# Mutations in a nanobody directed at a cupin type-1 domain protein

The target was a cupin type-1 domain-containing protein from leotiomyceta.

Target sequence: MSGLPEPIVYNIKPTKLVPNSPKPLLLYKNVFVRDGKVDATAVFDTFHANDWDVQWVTKYGRQQRSHYHAQTHEVMVVASGPGCIRWGVADLSDDWEKHTYGEAYEEGGLDLKVNVGDLFVIPAGVSHKSYDPAATHIEADCLTGAARGITLENARVAVSELPIRGFVMMGAYPRGFSWTWEEKADTTEEFEAVWSVRNPEFDPVVGSNGGTNKYWKNQQQGYKSTL

Starting nanobody, numbered sequentially along the chain: EVQLVESGGGLVQPGGSLRLSCAASGFTFSLFDNIGWVRRAPGKGEELVARIITEFGVTYYADSVKGRFTISADISKNTAYLQMNSLRVEDTAVYYCARSPLPSDGRPGEPIWGQGTLVTVSS

Predicted starting complex, target first:
Amino acid sequence: MSGLPEPIVYNIKPTKLVPNSPKPLLLYKNVFVRDGKVDATAVFDTFHANDWDVQWVTKYGRQQRSHYHAQTHEVMVVASGPGCIRWGVADLSDDWEKHTYGEAYEEGGLDLKVNVGDLFVIPAGVSHKSYDPAATHIEADCLTGAARGITLENARVAVSELPIRGFVMMGAYPRGFSWTWEEKADTTEEFEAVWSVRNPEFDPVVGSNGGTNKYWKNQQQGYKSTL
Amino acid sequence: EVQLVESGGGLVQPGGSLRLSCAASGFTFSLFDNIGWVRRAPGKGEELVARIITEFGVTYYADSVKGRFTISADISKNTAYLQMNSLRVEDTAVYYCARSPLPSDGRPGEPIWGQGTLVTVSS
Repeated sequence: MSGLPEPIVYNIKPTKLVPNSPKPLLLYKNVFVRDGKVDATAVFDTFHANDWDVQWVTKYGRQQRSHYHAQTHEVMVVASGPGCIRWGVADLSDDWEKHTYGEAYEEGGLDLKVNVGDLFVIPAGVSHKSYDPAATHIEADCLTGAARGITLENARVAVSELPIRGFVMMGAYPRGFSWTWEEKADTTEEFEAVWSVRNPEFDPVVGSNGGTNKYWKNQQQGYKSTL
Repeated sequence: EVQLVESGGGLVQPGGSLRLSCAASGFTFSLFDNIGWVRRAPGKGEELVARIITEFGVTYYADSVKGRFTISADISKNTAYLQMNSLRVEDTAVYYCARSPLPSDGRPGEPIWGQGTLVTVSS
């Protein structure tokens, strides 16, 4: 790639129920877009070269429970959209209509409309939910990969055949890591463990010279315990 | 100047109907805007009554009004509406239109609120 793209930076503070992170959420726009479409093969190859493994491709539905990953960072790429992502807050109801389309979630956070080519580098602990108001189906549908990763022998081919309809994202993790599902923390003391998850060696987009290596290096210390 | 202006409030008897309007000026409702109606009754906090995501017509209603109120939007007129049927005394409140930001450029925005319109339901 000629020149180094710069991400948009979001600081997402802890809430009562979710840790979020002193490391900022990073948004790269259009870095893999060619002719109005995401080049899924370029995404896969670039992530793999930077030691990030694509583990799932998901088509989103009307709702998702808000959650964070306590032990790993994540990257998500919008392969087809538009869609919505709410960042940084826990749900406050079991009723998906109230927590997604009503106001039954914590105050604060960040609501974004997301479009094809949006790429998020997500620190461990940053809560998120992805949903498609236009969908007719309620729950997200994993199109390829298993719950904890892609199990297909030819994952590169699988991602190159992504459907071009609806709200679809590719998800990846630093090599050797996989996601867990946390919705709320029991105590704020658990936050410091989440904040201590080590930075990746390489940013998924720009590798050594920018991205997480620029914006996360000074944030290894975490937040003060009095949050 | 960016504004939301509510209209259509007034005095109505129990069981009656009113239609509130919320006109935007200084900006255009976008395809993913969340437009809502919030009410504040005397001595009470705010309650989200209804919300619509304008592109898709996807709606939410508080349990207290479900089946009686209908939210809609006409993007070509830059206006949202709240049709209120089978009104009850407990629906008496100031009704505010609100637009919740869903920015597509990655920058968060502040909510936009109208000044409110009074609805009084009384015999």

All structures and binding effects described here were computed, not measured.

## S104T

In the binder's CDR3, S104 lay against target K113 and hydrogen-bonded through its backbone to target K29. Threonine was predicted to impair binding severely. The variant could not be placed reliably, so crowding by the added methyl group was only a possible cause.

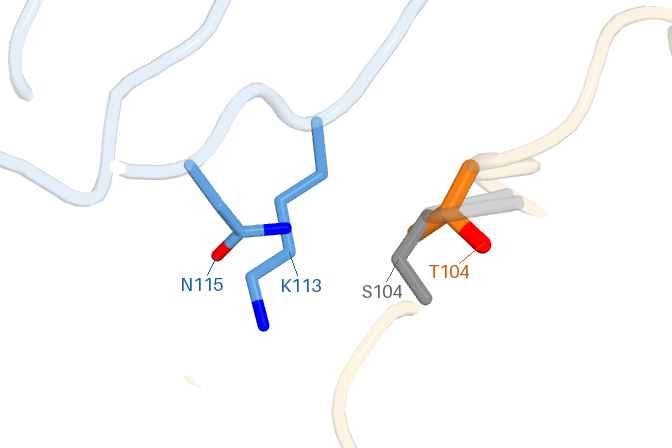
S104T near target K113 and N115, with the old side chain gray, the new one orange and target residues blue. Each close-up shows one of several predicted models, with close polar atoms joined by dashes; the text counts only contacts that most of the models share.

## V58W

V58, in CDR2, rested on target Y101 and P133. The predicted effect of tryptophan was strongly negative. No dependable binding mode emerged, perhaps because the indole was too large for the space valine occupied.

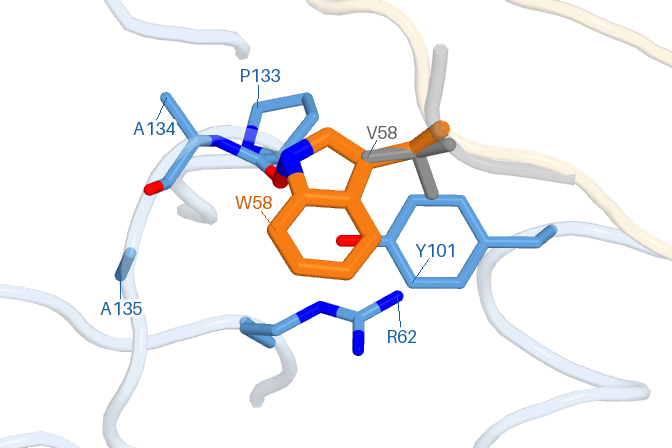
V58W with target R62, Y101, P133 and A134.

## I53F

I53, also in CDR2, contacted the same target pair, Y101 and P133. With phenylalanine the modelled interaction became much stronger, and this variant became the baseline.

F53 kept both partners. Elsewhere, binder F56 lost target P133, binder L102 lost target L112, and binder P103 lost its backbone hydrogen bond with target K113. The contacts did not explain the gain, although a side chain without isoleucine's β-branch may have fitted better.

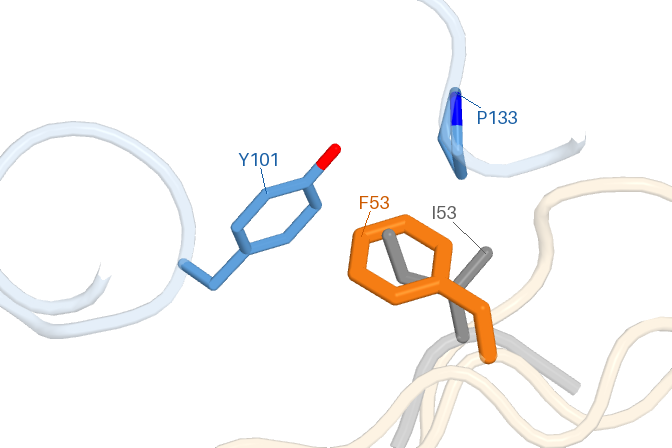
I53F beside target Y101 and P133.

## G106F

The backbone of CDR3 residue G106 hydrogen-bonded to target Y10. The phenylalanine variant came out far behind the baseline in the prediction. Its placement was uncertain; the loop may have needed glycine's small size or backbone freedom.

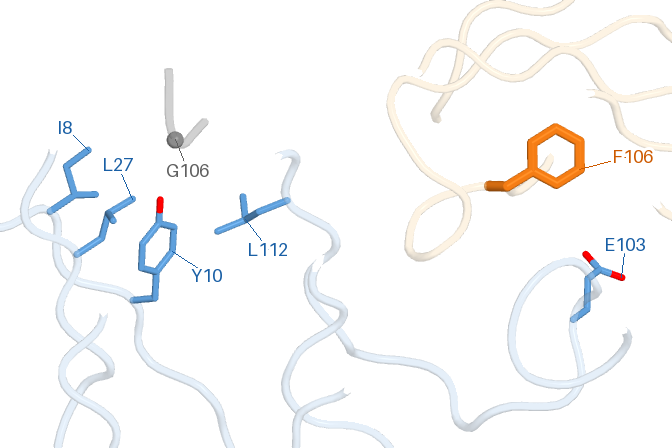
G106F overlaid on the baseline pose, near target I8, Y10, L27 and L112.

## R51Y/P103K

In CDR2, R51 hydrogen-bonded to the backbone of target Y101 and G102, while P103 in CDR3 only grazed target K113. The double mutation was predicted to be highly deleterious. It yielded no reliable complex. Losing arginine's hydrogen-bond donors or proline's rigidity could each have contributed.

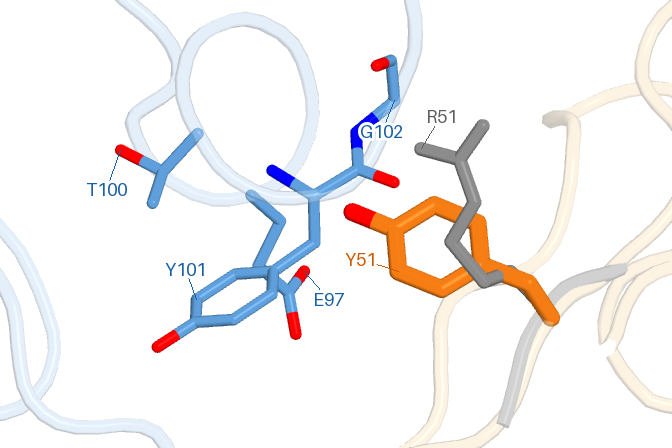
R51Y overlaid on the baseline pose, near target E97, Y101 and G102.

## D105F

D105, in CDR3, made only marginal contact with target I8 and K29. Phenylalanine had a large negative predicted effect. The model settled on no clear arrangement, and the sparse original contacts did not explain why. A bulky hydrophobic ring may have disturbed the loop.

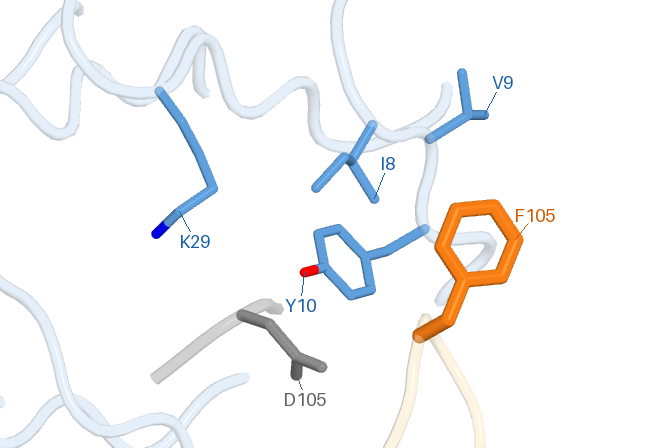
D105F overlaid on the baseline pose, near target I8, Y10 and K29.

## R51H

This variant changed only binder R51, the hydrogen-bond donor to the backbone of target Y101 and G102. The modelled interaction became far weaker, and the nanobody had no well-defined position. Histidine was probably too short to reproduce arginine's bonds.

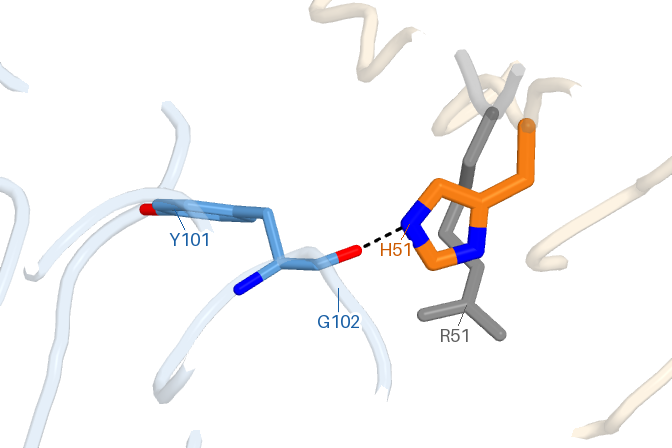
R51H beside target Y101 and G102.

## N34S/F56Y/P111I

F56, in CDR2, touched target A134, whereas N34 in CDR1 and P111 in CDR3 had no consistent target partner. Together the mutations were predicted to improve binding, and all three were carried forward.

Binder Y56 contacted target P133 as well as A134, while S34 and I111 still lacked steady contacts. Binder L48 gained a backbone hydrogen bond to target E103, and binder L102 regained target L112. Broader packing by the tyrosine was a plausible cause, but indirect effects of the other mutations could not be excluded.

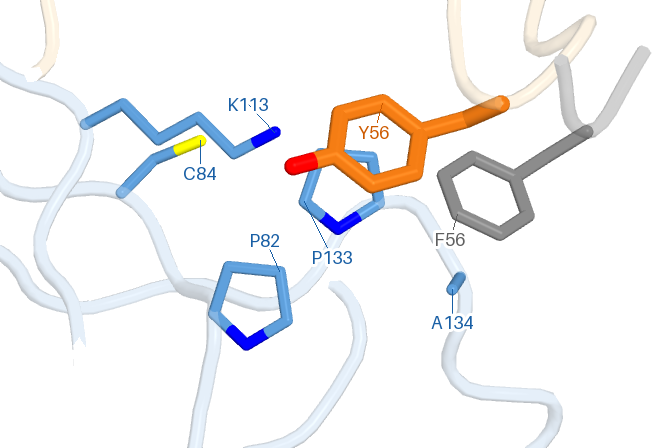
F56Y among target P82, C84, P133 and A134.

## F53L/R107V

In the new baseline, binder F53 leaned on target Y101, and R107 in CDR3 brushed target Y10 and L112. The variant came out ahead in the prediction and replaced the baseline.

Binder L53 reached both Y101 and P133 of the target. V107 kept only a light touch on target Y10, against which binder P108 now packed. Leucine may have offered a closer hydrophobic fit, still without a β-branch, or valine may have repositioned CDR3. Neither mutation was tested alone.

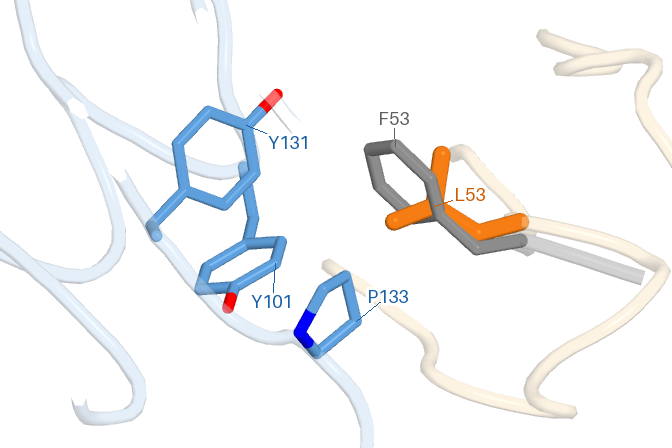
F53L with target Y101, Y131 and P133.

## F32Y

F32, in CDR1, lay against target K113. Tyrosine was predicted to be neutral, and the baseline kept F32. The new ring made the same contact, suggesting that the hydroxyl added little.

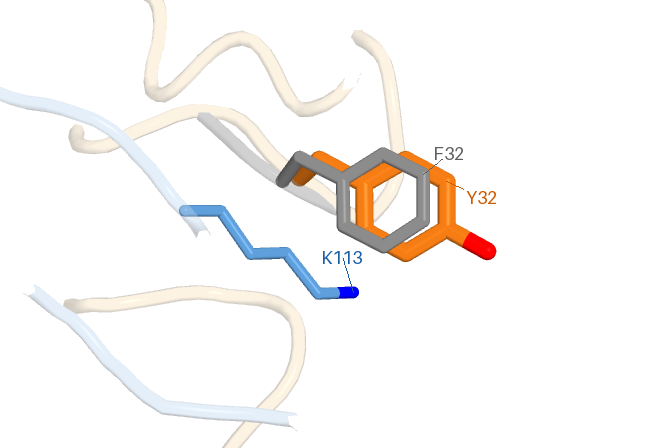
F32Y beside target K113.

## L102Q/P108L

Both CDR3 residues covered target strands: L102 contacted D111, L112 and K113, and P108 contacted Y10 and L110. The predicted effect of replacing them was strongly negative.

Binder Q102 retained only target K113, and L108 scarcely reached target L110. Binder S104 lost its contacts with target K29 and K113, although binder K66 gained a salt bridge to target E97. A polar amide in place of leucine, the loss of proline's constraint, or both probably loosened the loop from the strands.

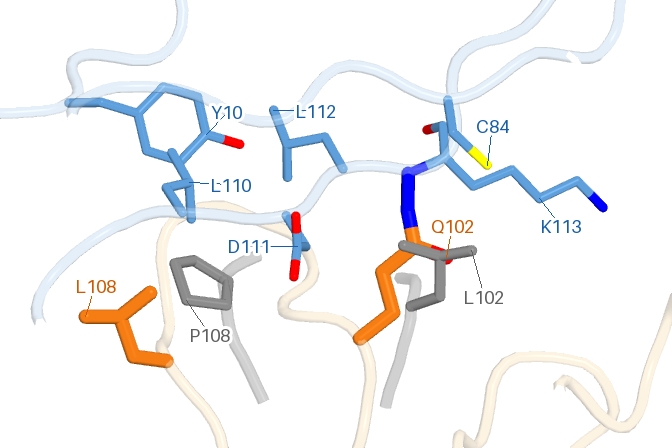
L102Q/P108L with target Y10 and L110 through K113.

## E55Y/Y56V/D105E

In CDR2, E55 formed a salt bridge with target K113, and Y56 covered target C84, P133 and A134. Binder D105 lightly touched target I8 and K29. The triple mutation was predicted to impair binding greatly.

The nanobody adopted a different pose, with Y55 on target K13 and P14, V56 on target P14 and T15, and E105 grazing target Q220 and Y223. Removing the salt bridge and the ring at position 56 may have destabilized the original arrangement, though no single mutation could be blamed.

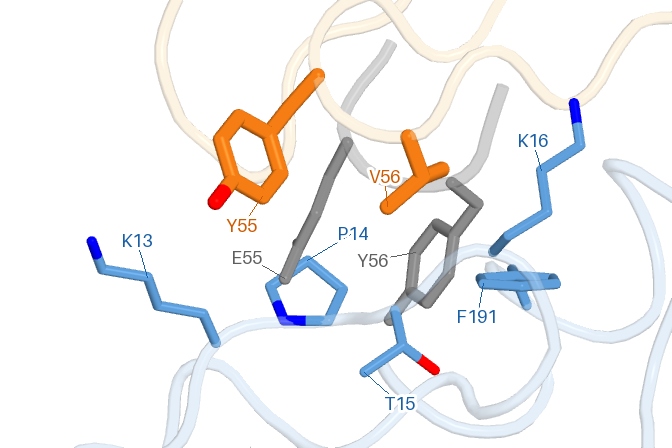
E55Y and Y56V near target K13, P14 and T15, with the baseline binder overlaid on the variant's pose.

## L102G

Here binder L102, which spanned target D111, L112 and K113, was changed alone. Glycine made the modelled interaction much weaker.

The glycine had no persistent contact. Binder F32 and P103 lost their interactions with target K113, and binder L48 lost its hydrogen bond to target E103. Binder P103 instead met target C84 and D111, and binder K66 paired with target E97. The leucine side chain therefore appeared to anchor the surrounding interface.

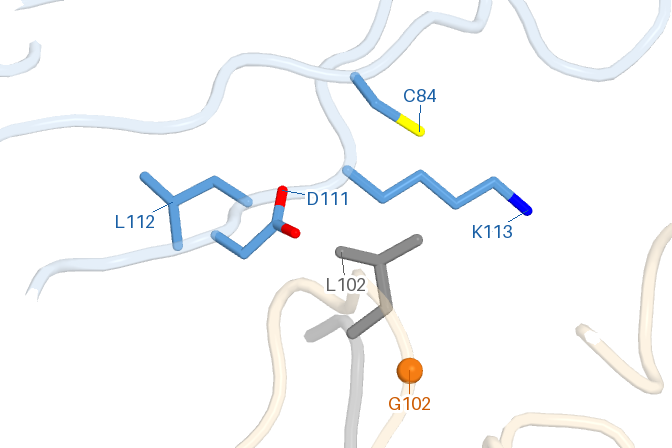
L102G with target C84, D111, L112 and K113.

## R51K/D105N

Binder R51 bridged the backbone of target Y101 and G102, and binder D105 skimmed target I8 and K29. This pair of mutations fell far behind in the prediction.

K51 bonded only to target Y101, and N105 made faint contact with target I8, Y10 and L112. Binder L48 lost its bond to target E103, while binder K66 gained the salt bridge to target E97. Lysine's single amine probably could not replace the broader guanidinium group, although removing the aspartate's charge may also have mattered.

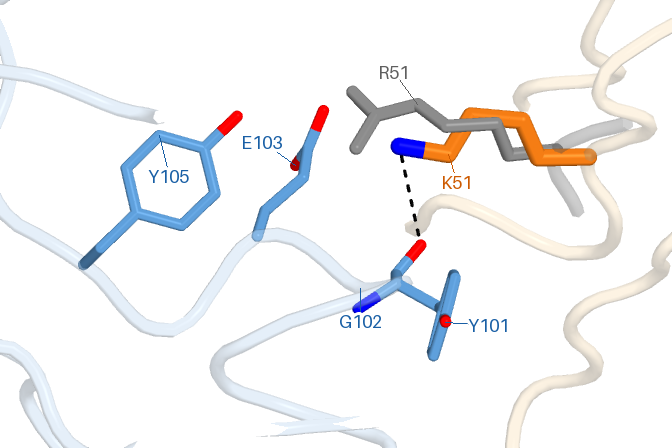
R51K with target Y101, G102, E103 and Y105.

## L53F/Y56F

Binder L53 contacted target Y101 and P133, and binder Y56 contacted target C84, P133 and A134. Phenylalanine at both positions was predicted to be strongly deleterious, leaving the baseline unchanged.

F53 kept only target Y101, and F56 only target A134. Neither reached target P133, suggesting that packing around this proline mattered, but the two contributions were not separated.

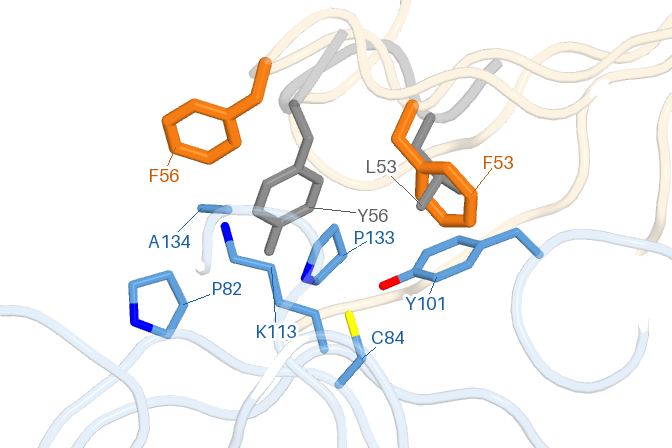
L53F/Y56F with target C84, Y101, P133 and A134.

## N34S/I53L/F56Y/R107V/P111I

The best design overall carried these mutations relative to the start. It came out far ahead of the starting nanobody in the prediction, with a confidently modelled interface.

Final sequence: EVQLVESGGGLVQPGGSLRLSCAASGFTFSLFDSIGWVRRAPGKGEELVARILTEYGVTYYADSVKGRFTISADISKNTAYLQMNSLRVEDTAVYYCARSPLPSDGVPGEIIWGQGTLVTVSS

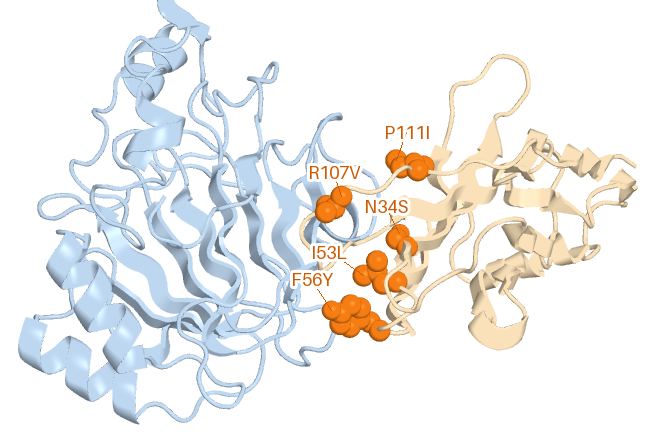
The final complex, with the target pale blue, the binder pale orange and side chains that differ from the start as orange spheres.

Against the target surface around Y101 and P133, the predictions favored a CDR2 with hydrophobic L53, compact V58 and aromatic Y56, plus arginine at 51 to bond with the target backbone. Binder Y60 and L48 added packing, and acidic E55 and D63 paired with target K113 and K98, respectively, though none of these four was varied alone.

Along the target strands, the predictions favored leucine at binder position 102 and small residues at 104 and 106, whose backbones bonded to target K29 and Y10. Binder prolines 103 and 108 added contacts, and either phenylalanine or tyrosine served at 32. They disfavored replacing binder R51, stripping the side chain from L102, adding a β-branch at 104, and placing large aromatic residues at 58, 105 or 106.